A nanobody against a DUF4911 domain-containing protein

This site on a bacterial DUF4911 domain-containing protein mixes acidic and hydrophobic side chains across helix and loop. A binder must cover the greasy groups without leaving nearby carboxylates short of water or partners. All structures and binding effects here are computational predictions, not measurements.

Target: MYYLFYKVHNKDIAMIKFLIEAYENMMDISTIDRNLPKIQISCAKDYLDDCKAIIADLQTRFEMIKLDEPHDRSQGNY

Starting nanobody: QVQLQESGGGLVQPGGSLRLSCSASGSSISNYIMGWYRQALGKQRELVANIFTRGKTVYIDSVKGRFTISRDNAKNMVYLQMNSLKPEDTAVYFCNALALDSGYGGTPLNYWGQGTQVTVSS

Predicted starting complex, target first:
């Protein structure tokens, strides 16, 4: 599992979650800090490049600022 | 740059079947997420199915068990087999190719076909 972290706007969380959840078994999403807010997107290992493409396409519609998570052992922190 | 051309749309009765084809040119589709989207009159374009670079497929709930997406990378083709068609499947169907540009910035590469009309009516 690879983990990616983004700062987003509160008004967008519901729609971003809805769109990401269409990719069940590939991607998952969690709100991990409601005050920032910060979301975590998990990606299946064999599909990291595909998941990044989906996220990049979402970034054309929503402001999603990539965050670094210093303590994640996966390759998907960035 | 990928250019996409859909074919196989038409008029069909409820319960019927259609097979949509998407011919890609300009570049190999092997590194693209390929997809079918549809847009009914007066509605926003919605995902129907994706097929990922390694062959995993994703479908929206309303088409699961009825539609099958497939790809033939050697022929640069993507297909949508549509069975048990219902009037609510009436829409323009678009082929889509999505990838990251490996160049500077990681910009999404997102290409669309012109669309093919599918009409399911008595």
């Amino acid at each position: 599992m690879y983990y990616l972290f983004y700062k987003v706007h509160n008004k967008d969380i519901a729609m971003i979650k809805f769109l990401i959840e269409a990719y069940e078994n590939m991607m998952d999403i969690s709100t991990i800090d409601r005050n920032l807010p910060k979301i975590q997107i998990s990606c299946a290992k064999d599909y990291l490049d595909d998941c990044k493409a989906i996220i990049a396409d979402l970034q054309t519609r929503f402001e999603m600022i990539k965050l670094d998570e210093p303590h994640d052992r996966s390759q998907g922190n960035y | 740059q990928v250019q996409l051309q859909e074919s196989g749309g038409g008029l069909v009765q409820p319960g019927g079947s259609l097979r949509l084809s998407c011919s890609a040119s300009g570049s190999s589709i092997s590194n693209y997420i390929m997809g079918w989207y549809r847009q009914a009159l007066g509605k926003q374009r919605e995902l129907v199915a994706n097929i990922f670079t390694r062959g995993k497929t994703v479908y929206i709930d309303s088409v699961k068990g009825r539609f099958t997406i497939s790809r033939d990378n050697a022929k640069n083709m993507v297909y949508l087999q549509m069975n048990s068609l219902k009037p609510e499947d009436t829409a323009v169907y678009f082929c889509n190719a999505l990838a990251l540009d490996s160049g500077y910035g990681g910009t999404p590469l997102n290409y669309w076909g012109q669309g093919t009309q599918v009409t399911v009516s008595s």

Numbering is sequential along each chain, without an antibody scheme. Edits always belong to the binder and are made on the working design, the best so far.

The first design has P to A at position 108, in CDR3, where proline rests against the target's A56 and D57. This binder is predicted to bind more strongly than the starting one and becomes the working design. Alanine keeps both contacts, so the gain may come from freeing the backbone of proline's ring.

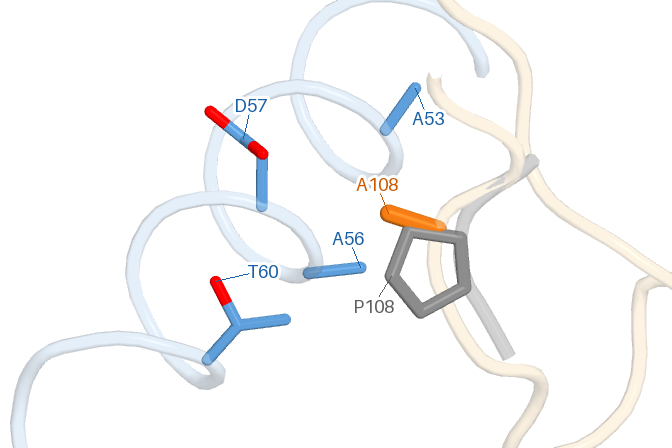
P to A at position 108 near target A53, A56, D57 and T60, with the old side chain gray, the new orange and the target blue. Dashes in these pictures mark polar contacts in a single prediction; a bond that most other predictions lack is treated as absent in the text.

The next combines T to S at position 53, V to P at 58 and A to G at 99. The threonine hydrogen-bonds to and packs against target D50, the valine touches Y23, and the alanine grazes A53. The bottom line is much poorer predicted binding. Serine keeps the hydrogen bonds but loses the packing, proline shifts to target M26, and binder K56 leaves target N25. Proline and glycine may also disturb the backbone.

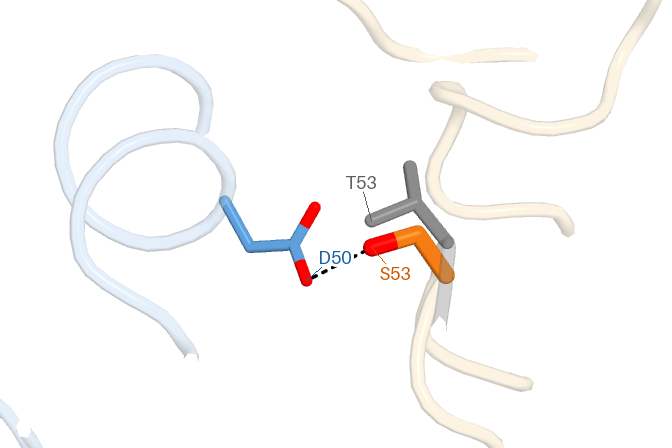
T to S at position 53 beside target D50.

F to Y at position 52 comes with L to V at 98. This CDR2 phenylalanine lies among the target's Y23, M26, Y47, D50 and I54, while the CDR3 leucine covers A53, I54 and D57. The pair appears to impair modelled binding severely, leaving no reliable pose. Either a crowded hydroxyl or valine's shorter reach could be responsible.

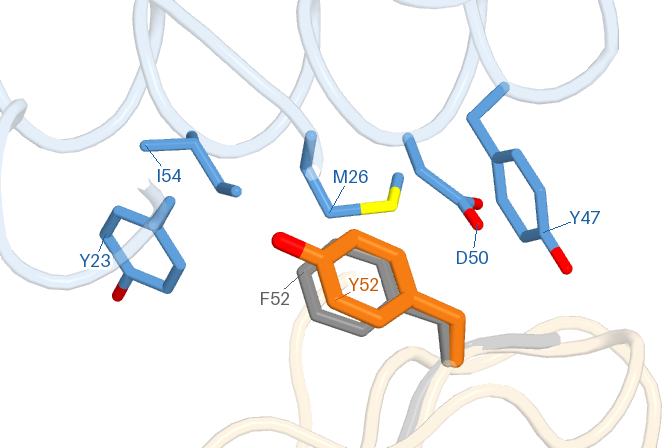
F to Y at position 52, laid onto the earlier pose among target Y23, M26, Y47, D50 and I54.

N to S at position 50 replaces a hydrogen-bond partner of target Y23. This binder is predicted to bind about as strongly as the working design, which stays. Serine only brushes Y23, and binder K56 loses its contacts with target N25, so these interactions seem dispensable.

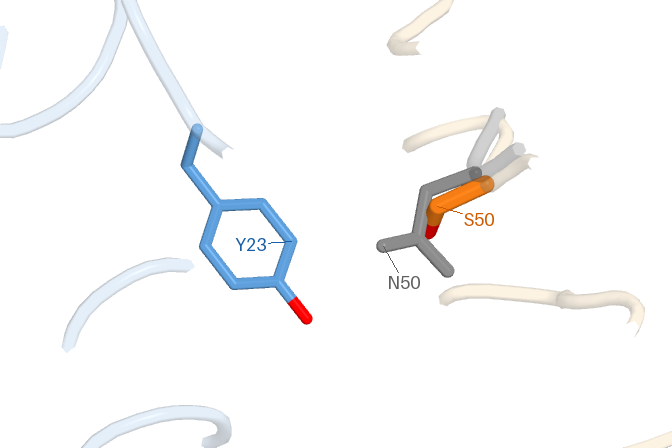
N to S at position 50 beside target Y23.

T to R at position 53 and A to E at 99 put charges where threonine bonds to target D50 and alanine skims A53. The predicted result is far poorer binding. No dependable pose emerges. Arginine may be too long for threonine's close fit, or glutamate unwelcome near an acidic helix.

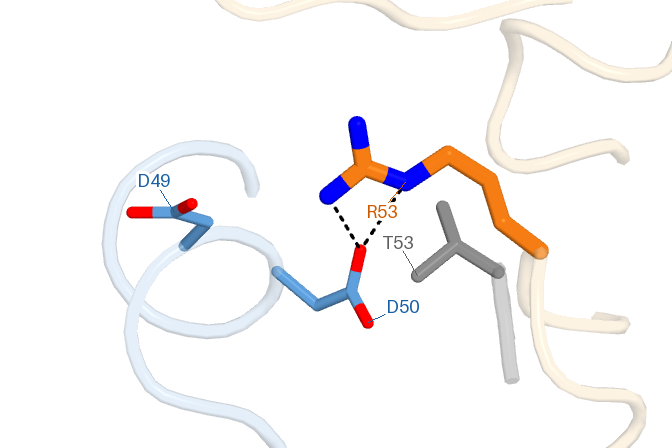
T to R at position 53 near target D49 and D50.

Another design joins R to K at position 54, L to A at 98 and T to S at 107. The arginine forms a salt bridge with target D46 and leans on Y47, the leucine covers the helix, and the threonine scarcely meets A56. Together they appear to weaken predicted binding sharply. The pose is uncertain, and losing leucine's hydrophobic bulk is one plausible cause.

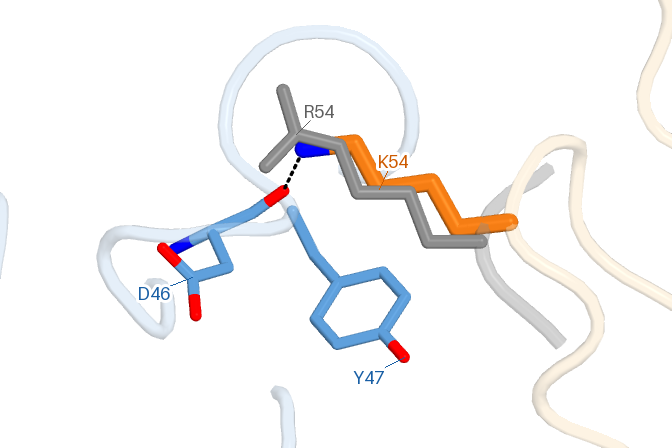
R to K at position 54 near target D46 and Y47.

F to P at position 52 and L to V at 98 alter the ring beside target Y23 and M26 and the leucine on A53, both of which also touch I54. This binder is expected to bind far more weakly than the working design. It finds no settled pose, perhaps because both replacements cover less hydrophobic surface.

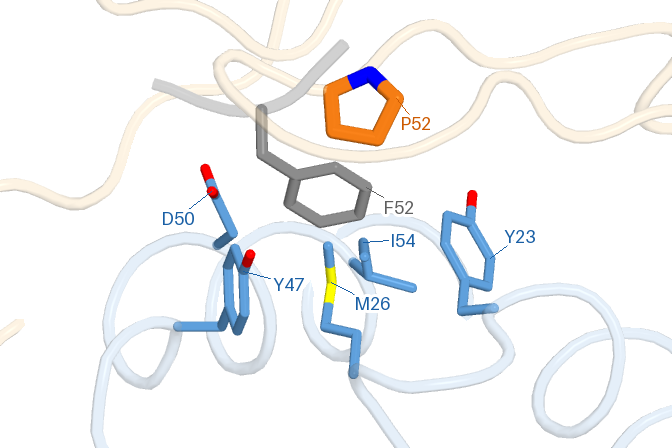
F to P at position 52 among target Y23, M26, Y47, D50 and I54.

R to T at position 54 accompanies L to R at 100. The old arginine pairs with target D46, and the leucine lies against K52 and A53. The computed verdict is much poorer binding, without a trustworthy pose. A new positive charge near the target's K52 could contribute.

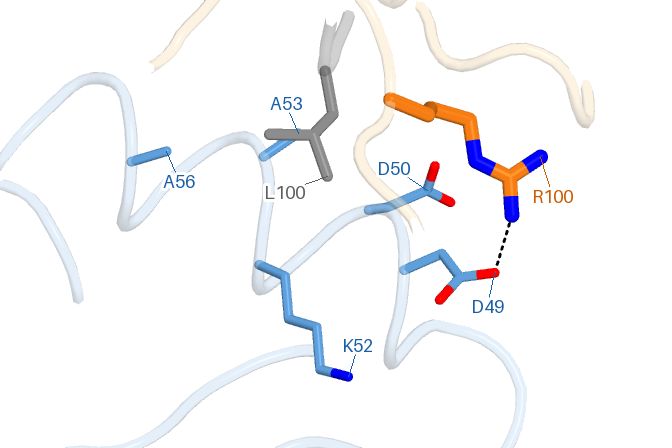
L to R at position 100 near target D49, D50, K52, A53 and A56.

Next come K to N at position 56, L to Y at 98 and L to I at 100. The lysine hydrogen-bonds to the backbone of target N25 and lies along M26 and Y47, while both leucines sit on the helix around A53. The set appears to damage modelled binding badly. No clear pose results, possibly because tyrosine is too bulky for leucine's place.

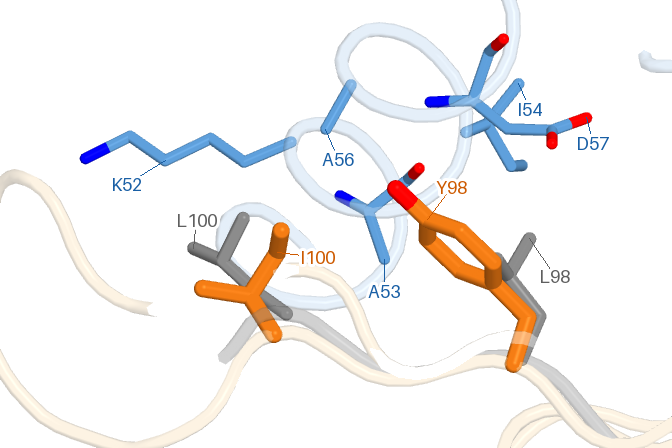
L to I at position 100 and L to Y at 98, laid onto the earlier pose by target K52, A53, I54, A56 and D57.

T to Q at position 53, G to N at 55 and A to V at 108 enlarge residues that respectively bond to target D50, graze Y47, and touch A56 and D57. Binding is predicted to be far weaker than the working design's. With no reliable pose, crowding at any of these places is only a guess.

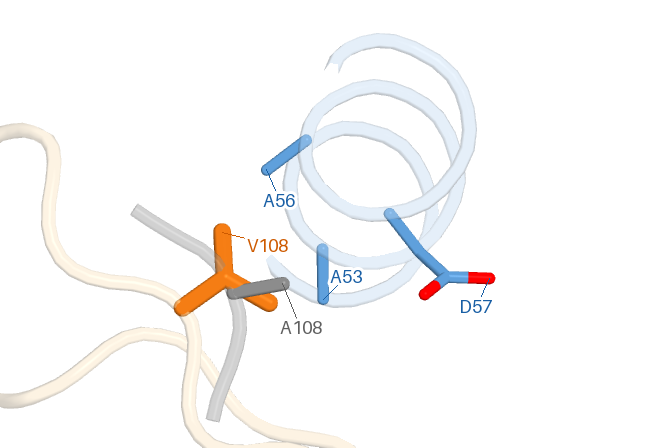
A to V at position 108, laid onto the earlier pose by target A53, A56 and D57.

V to I at position 58 and L to I at 100 change hydrophobic residues touching target Y23 and target K52 and A53, respectively. On balance, predicted binding is essentially unaffected, and neither edit is kept. Binder I58 meets target N25 instead, while I100 keeps leucine's partners. That tolerance suggests the earlier loss involving I100 came from its companion edits.

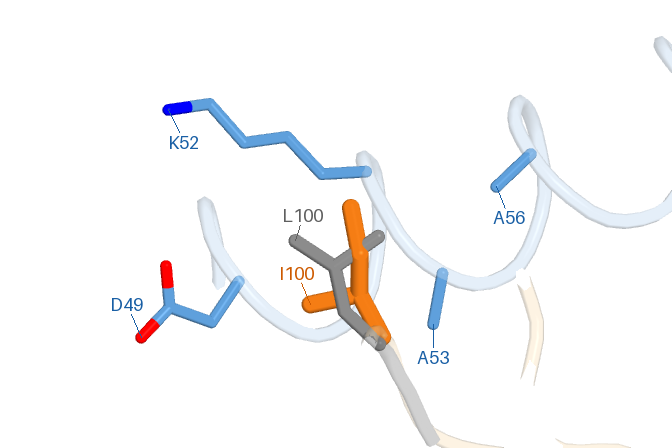
L to I at position 100 near target D49, K52, A53 and A56.

I to V at position 33, in CDR1, is paired with R to K at 54. The isoleucine touches target D50 and I54, and the arginine engages D46 and Y47. The pair appears to improve predicted binding, and both edits carry forward. Valine retains only D50 and lysine only Y47, so contacts do not explain the gain. The salt bridge seems unnecessary, which casts more suspicion on A98 in the earlier design containing this lysine.

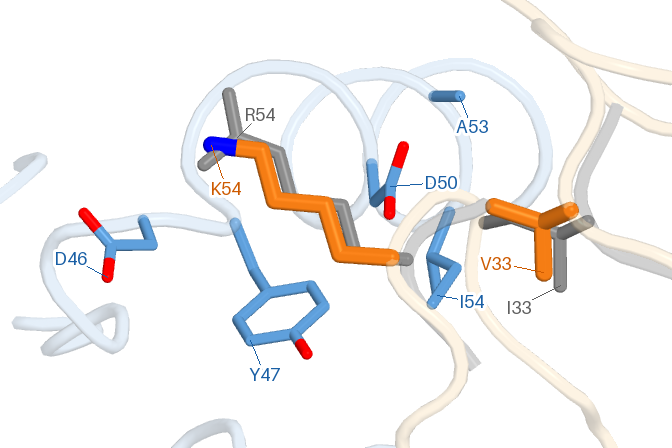
R to K at position 54 and I to V at 33 near target D46, Y47, D50, A53 and I54.

N to S at position 50 returns, with D to N at 101 and Y to N at 104. The asparagine bonds to target Y23, and the two CDR3 residues have no lasting target contact. This binder is predicted to bind more strongly than the working design and replaces it. Serine again only brushes Y23, binder K56 leaves target N25, and the new asparagines stay clear. Since serine alone was neutral earlier, the CDR3 edits may help indirectly, perhaps by removing negative charge near an acidic site.

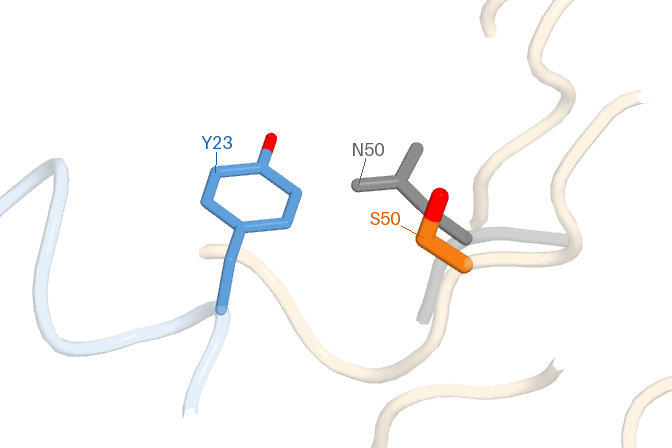
N to S at position 50 next to target Y23.

V to S at position 33, F to P at 52 and G to Q at 55 affect the valine on target D50, the central aromatic ring, and the glycine near target Y47. The bottom line is far poorer modelled binding. No convincing pose remains, and the missing ring is a likely contributor.

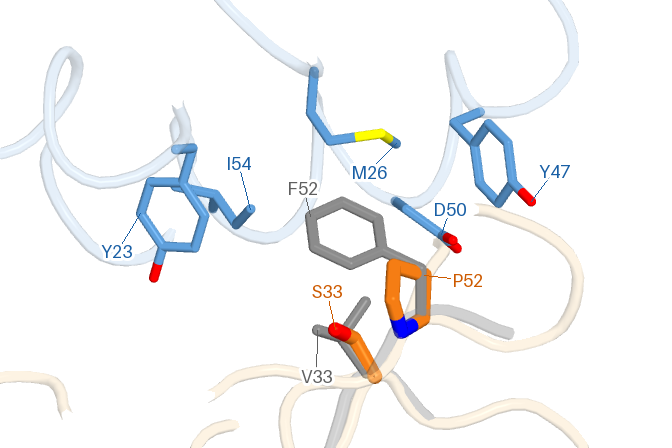
F to P at position 52 and V to S at 33, laid onto the earlier pose by target Y23, M26, Y47, D50 and I54.

K to S at position 56 shortens a residue that lies against target M26 and Y47, with a backbone hydrogen bond to the latter. It appears to have little effect on predicted binding and is not kept. Serine touches both and also hydrogen-bonds to Y47, suggesting that charge is optional here.

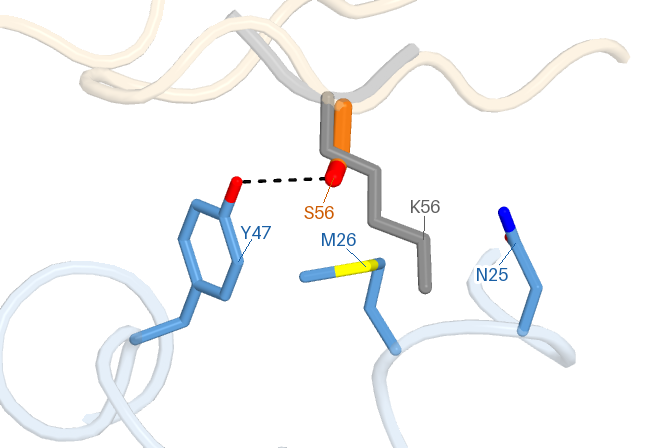
K to S at position 56 near target N25, M26 and Y47.

G to D at position 103 changes a CDR3 residue with no steady target contact. This binder is expected to bind about as well as the working design, which stands. Aspartate also stays clear, probably in solvent, though binder K56 loses its backbone bond to target Y47. Net charge alone thus seems a poor guide.

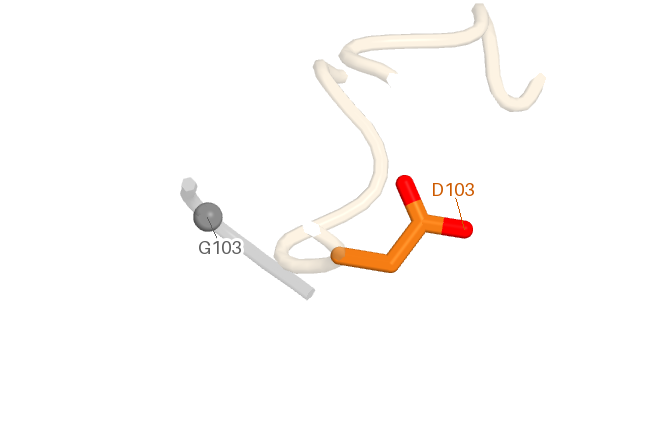
G to D at position 103, with the old binder laid onto the new pose and no target residue close enough to draw.

F to Y at position 52 is combined with A to V at 99 and N to P at 110. The ring spans target Y23 and I54, the alanine skims A53, and the asparagine hydrogen-bonds to D57. The predicted result is much poorer binding, with no secure pose. Proline cannot donate that bond, and the added hydroxyl is again a suspect.

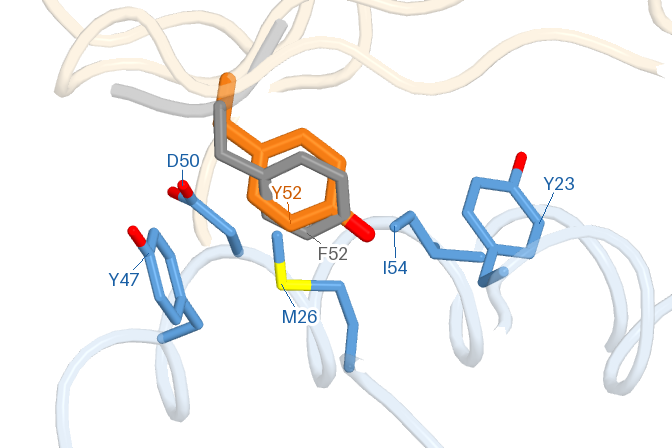
F to Y at position 52 among target Y23, M26, Y47, D50 and I54.

A to I at position 99 and T to W at 107 enlarge residues that only graze target A53 and A56. They appear to impair predicted binding and are dropped. Both still make only glancing contact, although binder K56 regains target N25. The added bulk may strain CDR3 without covering useful surface.

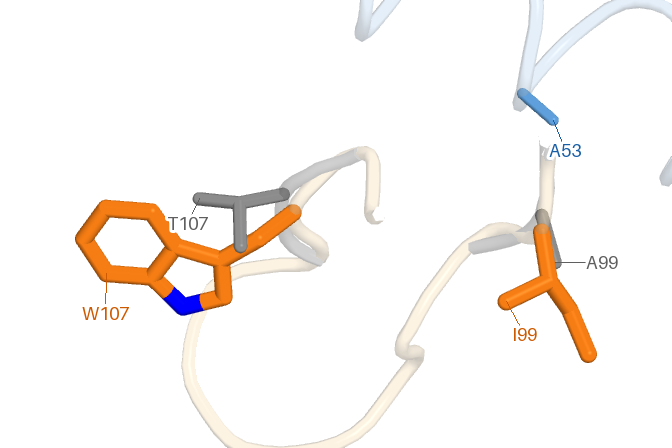
A to I at position 99 and T to W at 107 near target A53.

The best design overall carries V33, S50, K54, N101, N104 and A108. It is predicted to bind far better than the start, with moderate confidence in the modelled interface.

Final nanobody: QVQLQESGGGLVQPGGSLRLSCSASGSSISNYVMGWYRQALGKQRELVASIFTKGKTVYIDSVKGRFTISRDNAKNMVYLQMNSLKPEDTAVYFCNALALNSGNGGTALNYWGQGTQVTVSS

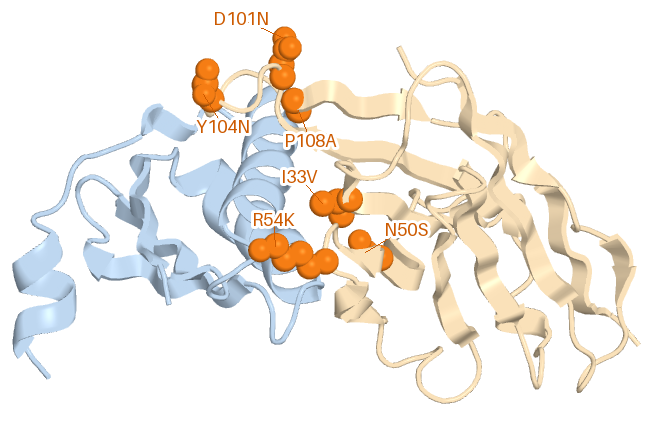
The final complex, with the target pale blue, the binder pale orange and the side chains that differ from the start as orange spheres.

The predictions favor a hydrophobic center built on binder F52, between the target's loops and helix, and L98, on the helix. Every design changing either fares much worse, though always with other edits present. The same holds for binder T53, whose small hydroxyl-bearing side chain suits target D50. Around these, binder N110 bonds to target D57, framework K64 pairs with target E24, and framework Y37 and L47 meet target Y23.

At the rim, the predictions favor alanine at 108, valine at 33 together with lysine at 54, and the combination of S50, N101 and N104. They allow leucine or isoleucine at 100 and lysine or serine at 56. They discourage proline substitutions in the contact segments, bulk at 99 and 107 together, and reshaping the hydrophobic center.